# Fitting a minibinder to the flavin reductase RutF

This site on the FMN reductase (NADH) RutF posed a problem of mixed chemistry. Aromatic and aliphatic side chains lay among arginines, a lysine and exposed backbone groups, so a binder had to cover nonpolar surface without stranding charges or hydrogen-bonding partners.

Target sequence: MSTSSKLQLKTGSSMPRDNSSSEETLGLNRESFRNAMARLGGAVNVVTTDGPAGRGGFTATAVCSVSDTPPTLLVCLNRSASVYDLVKANGKICVNTLSPGQEDIAAIFGGKTPMTERFAVGTWSESRTGVPVLTNAVINFECSIVHSVEMGTHDVLFCRVLAADVDMTAGGLVYFDRRFHGLAASSPA

Starting binder sequence: QRLSPRAQRLLDRFLENRDDPDYYSASGSGSGSSSSTSAAAVAAAAFAARLDASGADLSDEEAYERMLEYEEDVEDNFFFNGDGSSSSSYFN

Computed backbone of the complex, before any changes:
Amino acid sequence: MSTSSKLQLKTGSSMPRDNSSSEETLGLNRESFRNAMARLGGAVNVVTTDGPAGRGGFTATAVCSVSDTPPTLLVCLNRSASVYDLVKANGKICVNTLSPGQEDIAAIFGGKTPMTERFAVGTWSESRTGVPVLTNAVINFECSIVHSVEMGTHDVLFCRVLAADVDMTAGGLVYFDRRFHGLAASSPA
Amino acid sequence: QRLSPRAQRLLDRFLENRDDPDYYSASGSGSGSSSSTSAAAVAAAAFAARLDASGADLSDEEAYERMLEYEEDVEDNFFFNGDGSSSSSYFN
């Protein structure tokens, strides 16, 4: 049947809230939302910090450009993350956009791995602002956090980009459909 | 990193169950021929390597349950940025 039959919508659908969920959406639930987000597609990053509160880092795909005047990106961060207090207190980060072959770094920084073990994987240098910078990443954005907004379980961190170092020979690493996909650089290695 | 036979068995068990959880889709070729790699496989392999390095005194079933927890935490953080909740440990 290719003829469209309108799905019958329940009139006045104010659904009672019978668990701690926010399931007042039109049939969306946690699983179906996560399945949709898995196919959005995004660069894989590890966000790092160091400073008065200590060293830490976390895995991120929710990173987006905001403006080029001034240079600004945003990073979402779960308020329950073990690194949340470090990131907020230090106020400076590096967004390390991963290249193919760095998938294990993404997994290590995305789990509850002890912090010293995380930085034992990969090769790290120190930025001009004193934060860890991943060697062989395709991009390193050195940032200061200039504003944050609470939204549900997360903060949206608005970050002024102070420097951006790009490896023009590196490929890209994309998370799509629960897989890591390597994208070749425009000029062959 | 070369995994111990135990860690490799746990990883193999994880991969088989995700590729065919209901046994209806036979163990198809899960690894693509392109430059893609299962994110769950990467997370499970990272856990297996840490299990070997930790020397933790876990039974095989406990280790497998922690591997499942680790992968789930990593997947959550791919969607929603982070590194898991504070004060958690997979090996104690």

Every structure and every verdict on binding here came from prediction, not measurement. All mutations were in the 92-residue binder, and each variant was compared with the reference, the best design up to that point.

## Variant 1

Ala46 to Pro made predicted binding much weaker. In the binder's second helix, the alanine had only grazed target Ala107 and Ile108. Proline lacks a backbone NH and may have disrupted that helix, but the variant had no reliable pose to interpret.

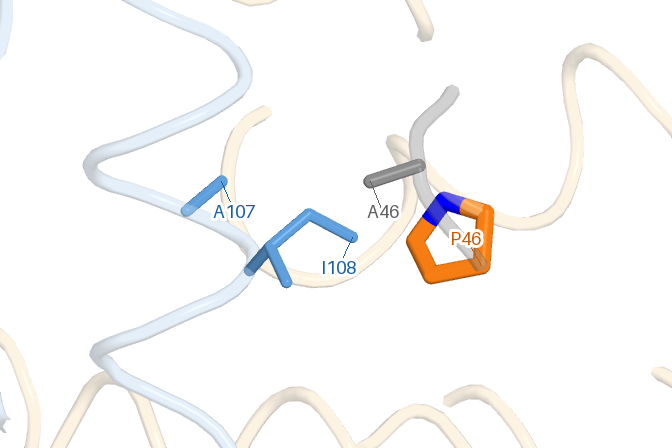
Ala46 to Pro, overlaid on the earlier pose near Ala107 and Ile108, with the old side chain gray, the new one orange and target residues blue. Only one of the repeated predictions is pictured each time, with dashes for its possible hydrogen bonds; the discussion ignores those that don't recur across predictions.

## Variant 2

Ala53 to Arg left predicted binding about the same. This second-helix alanine had no consistent target contact, and arginine merely brushed target Glu117, forming no salt bridge.

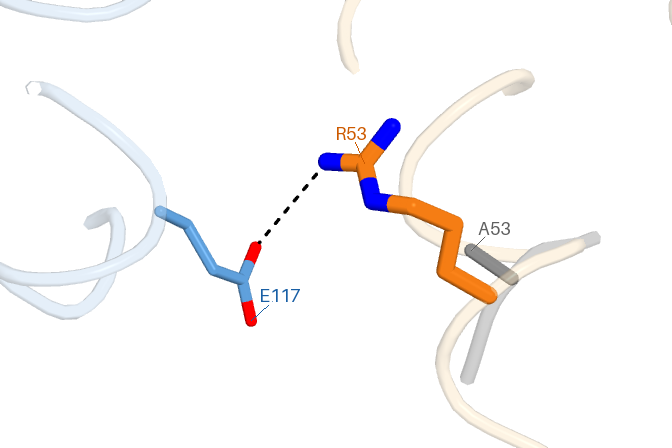
Ala53 to Arg beside target Glu117.

## Variant 3

Phe79 to Leu was favored by the calculation and became the reference. From the third helix, phenylalanine had rested against target Arg34, Met37, Ala38 and Tyr175. Leucine kept all but Met37, which binder Phe80 picked up, while binder Phe78 gained target Ala107. The smaller side chain perhaps let its neighbors settle closer.

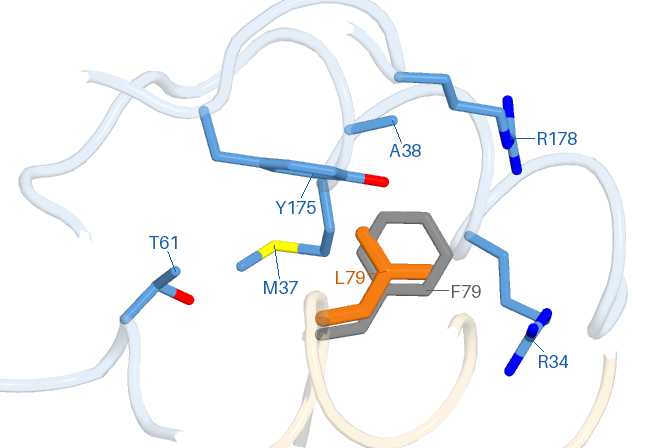
Phe79 to Leu among target Arg34, Met37, Ala38 and Tyr175.

## Variant 4

Together, Glu75 to Arg, Leu79 to Met and Ser86 to Ile were expected to hurt greatly. In the third helix, Glu75's salt bridge with target Arg178 gave way to two positive charges side by side. Methionine traded target Arg34 for Met37, and the loop isoleucine had no lasting contact. Repulsion was a plausible cause, though it was not isolated.

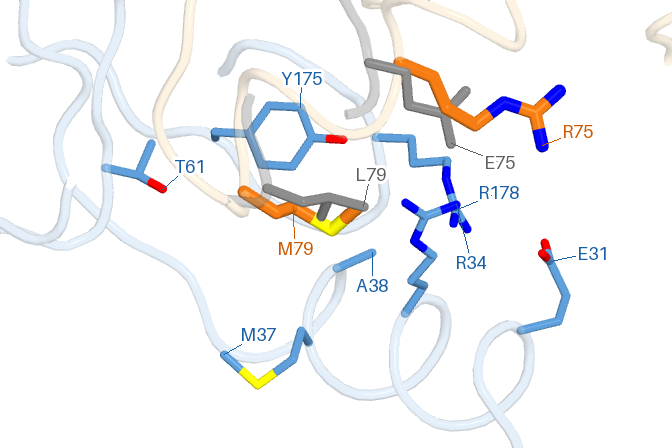
Leu79 to Met and Glu75 to Arg near target Arg34, Met37 and Arg178.

## Variant 5

With Ser35 to Lys, Phe78 to Lys and Ser86 to Asn, predicted binding was far weaker. Strand residue 35 kept its backbone hydrogen bond to target Gly182, and residue 86 stayed peripheral. Lys78 retained target Tyr175 and Phe180 but lost packing against Thr59, Ala106 and Ala107. Burying its charge may have been costly, although the three effects could not be separated.

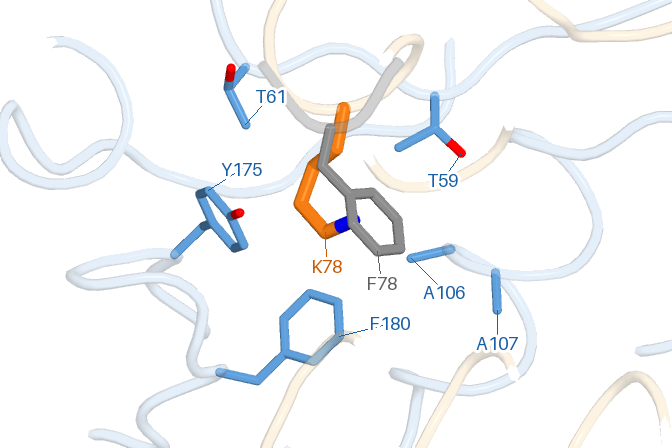
Phe78 to Lys among target Thr59, Ala106, Ala107, Tyr175 and Phe180.

## Variant 6

Ser85 to Glu made no appreciable difference to the prediction. Both side chains at this loop position only skimmed the target, and glutamate formed no salt bridge with nearby target Lys112.

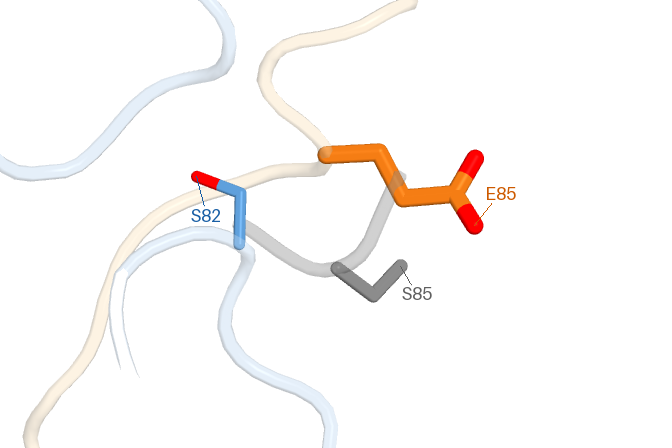
Ser85 to Glu near target Ser82, with the old binder overlaid on the new pose.

## Variant 7

The calculation strongly disfavored the combination of Asn77 to Asp, Leu79 to Val and Asp83 to Asn. Asp77 lost the hydrogen bond to target Gly110's backbone, and valine no longer reached target Arg34 or Ala38. In the loop, Asp83 had formed a salt bridge with target Arg118, hydrogen-bonded to Ser82 and nestled against Phe58 and Val83; neutral asparagine kept none of this. Any of these losses could have contributed.

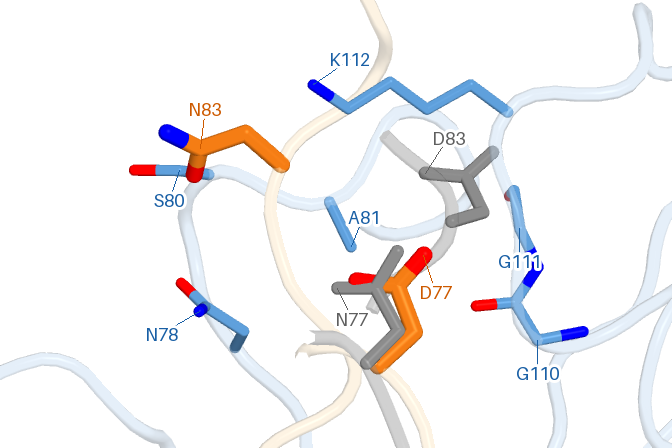
Asp83 to Asn and Asn77 to Asp near target Asn78, Ser80, Gly110 and Lys112, with the old binder overlaid on the new pose.

## Variant 8

Val74 to Glu, Asp76 to Trp and Gly84 to Gln made predicted binding much weaker. Glutamate put a charge where valine had covered target Ala107 and Gly110. Tryptophan lay against target Arg34 but could not replace aspartate's salt bridge, and Gln84 lost glycine's backbone hydrogen bond to target Ser82. No single mutation could be blamed.

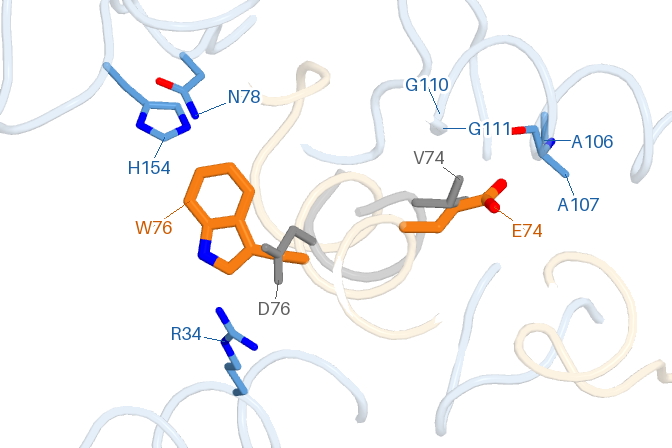
Val74 to Glu and Asp76 to Trp near target Arg34, Asn78, Ala107 and Gly110.

## Variant 9

Ser35 to Asp was expected neither to help nor to hurt. The hydrogen bond to target Gly182 persisted, joining backbone to backbone, so the side chain probably mattered little.

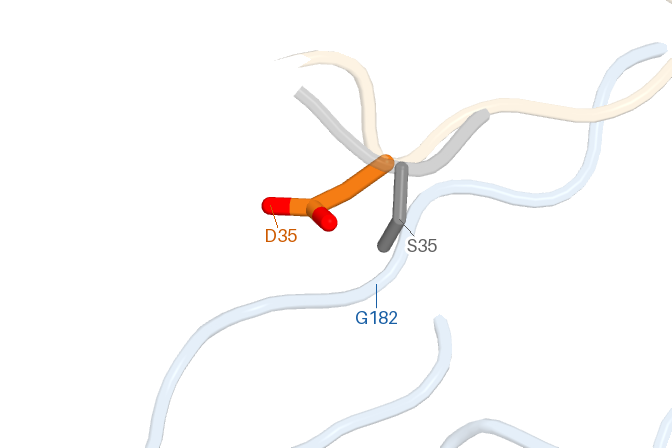
Ser35 to Asp beside target Gly182.

## Variant 10

Predicted binding was weaker with Leu79 to Asn. The amide touched target Met37 but gave up Arg34, Ala38 and Tyr175. Though near leucine in size, asparagine was presumably too polar for this patch.

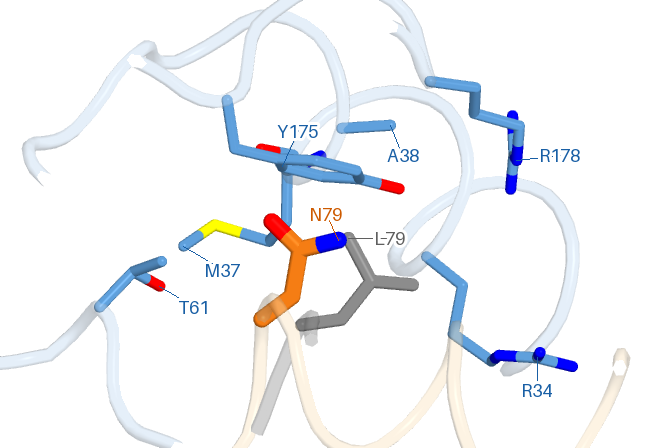
Leu79 to Asn among target Arg34, Met37, Ala38 and Tyr175.

## Variant 11

Phe78 to Leu was expected to help, and it joined Leu79 in the reference. Leucine preserved the packing against target Thr59, Tyr175 and Phe180 and the backbone hydrogen bond to Thr61, but lost Ala106 and Ala107. The contacts alone did not explain the gain.

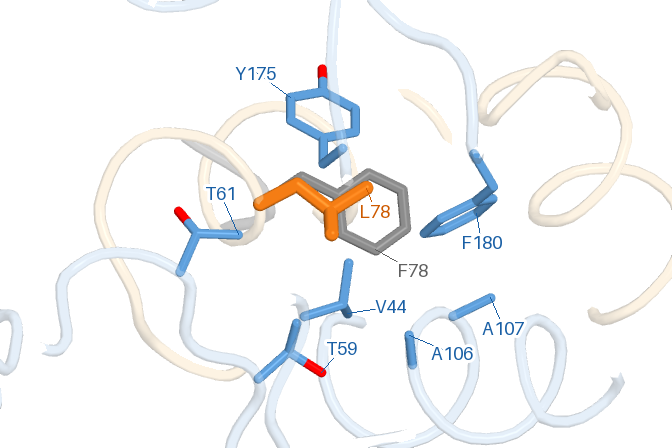
Phe78 to Leu among target Thr59, Thr61, Tyr175 and Phe180.

## Variant 12

Asn17 to Glu, Arg50 to Leu and Tyr70 to Phe made predicted binding stronger, and all three entered the reference. Residue 17, in the first helix, had no regular target contact before or after. Leu50, in the second, gave up a salt bridge to target Glu117 but packed against Ile108, Thr113 and Glu117. Phe70, in the third, lost tyrosine's hydrogen bonds to target Ala107 and Thr113, resting instead on Ala107 and Gly111. Binder Glu69 also gained a salt bridge with target Lys112. Nonpolar coverage may have outweighed the lost polar bonds, but the credit belonged to the set.

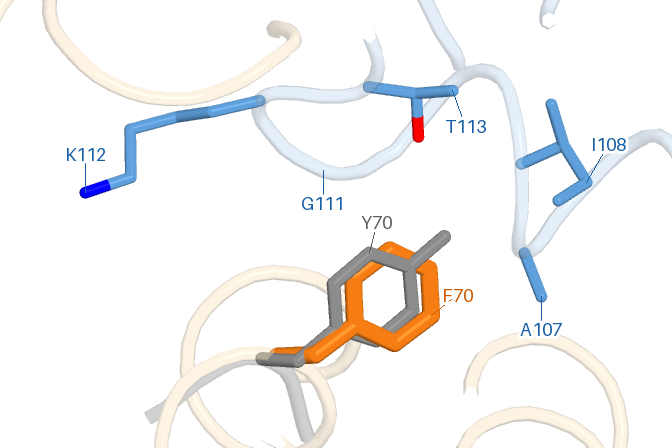
Tyr70 to Phe near target Ala107, Gly111 and Thr113.

## Variant 13

Leu79 to Trp was disfavored by the calculation. The indole reached target Leu40 and Gly41 but left Arg34, and binder Glu69 lost its salt bridge to target Lys112. Since leucine had also outperformed phenylalanine, the space probably suited a moderate nonpolar side chain better than a ring.

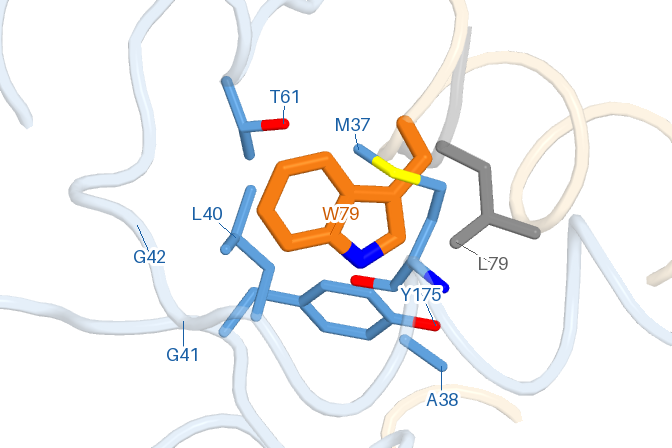
Leu79 to Trp among target Met37, Ala38, Leu40, Gly41 and Tyr175.

## Variant 14

Leu50 to Asn was expected to hurt. Leucine's packing against target Ile108, Thr113 and Glu117 dwindled to faint contact with the first two, suggesting that nonpolar coverage mattered here.

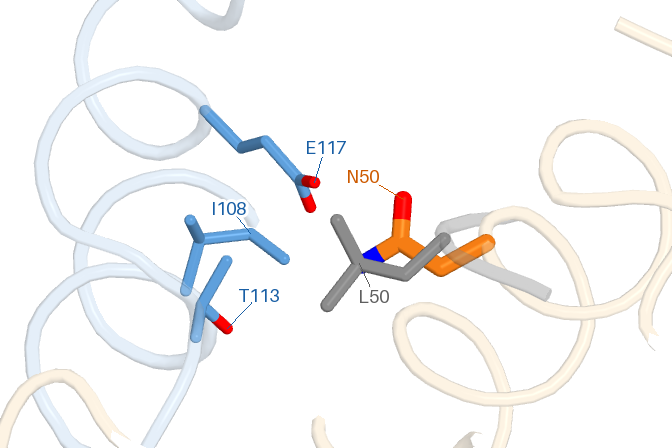
Leu50 to Asn near target Ile108, Thr113 and Glu117.

## Variant 15

After Ser36 to Gly, predicted binding was essentially unchanged. This strand residue lost its side-chain hydrogen bond to target Arg179 and its packing against His181, but its backbone still bonded to Arg179. The serine's own contacts seemed dispensable.

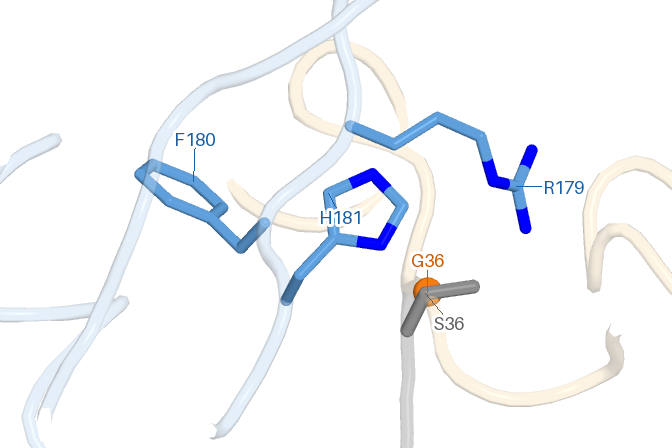
Ser36 to Gly beside target Arg179, Phe180 and His181.

## What the predictions favored

The best design was variant 12, carrying Asn17 to Glu, Arg50 to Leu, Tyr70 to Phe, Phe78 to Leu and Phe79 to Leu. Its predicted binding was much stronger than the starting binder's, and its interface was modelled with confidence.

Final binder sequence: QRLSPRAQRLLDRFLEERDDPDYYSASGSGSGSSSSTSAAAVAAAAFAALLDASGADLSDEEAYERMLEFEEDVEDNLLFNGDGSSSSSYFN

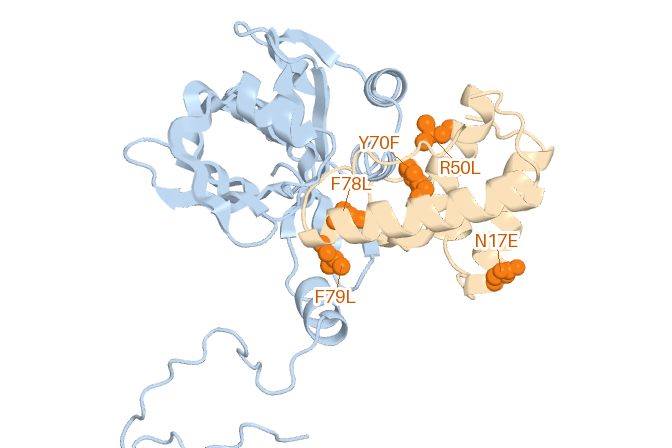
The final complex, with the target pale blue, the binder pale orange and side chains that differ from the start as orange spheres.

The predictions favored leucine at binder positions 78 and 79, against the target surface around Tyr175, and at 50, against target Ile108. Phe70 was favored only as part of a set.

Around these, the best design kept Glu75 and Asp76 facing target Arg178 and Arg34, Asp83 facing Arg118, and Asn77 bonded to Gly110. Replacing them was disfavored, though always alongside other mutations. Binder residues 35 to 37 held the target strand mainly through backbone bonds, and the single substitutions at 35, 36, 53 and 85 were tolerated.

The calculation argued against proline at helical position 46, asparagine at 50 or 79, and aromatic bulk at 79. More tentatively, it argued against charge at 74 or 78 and against a positive side chain facing target Arg178.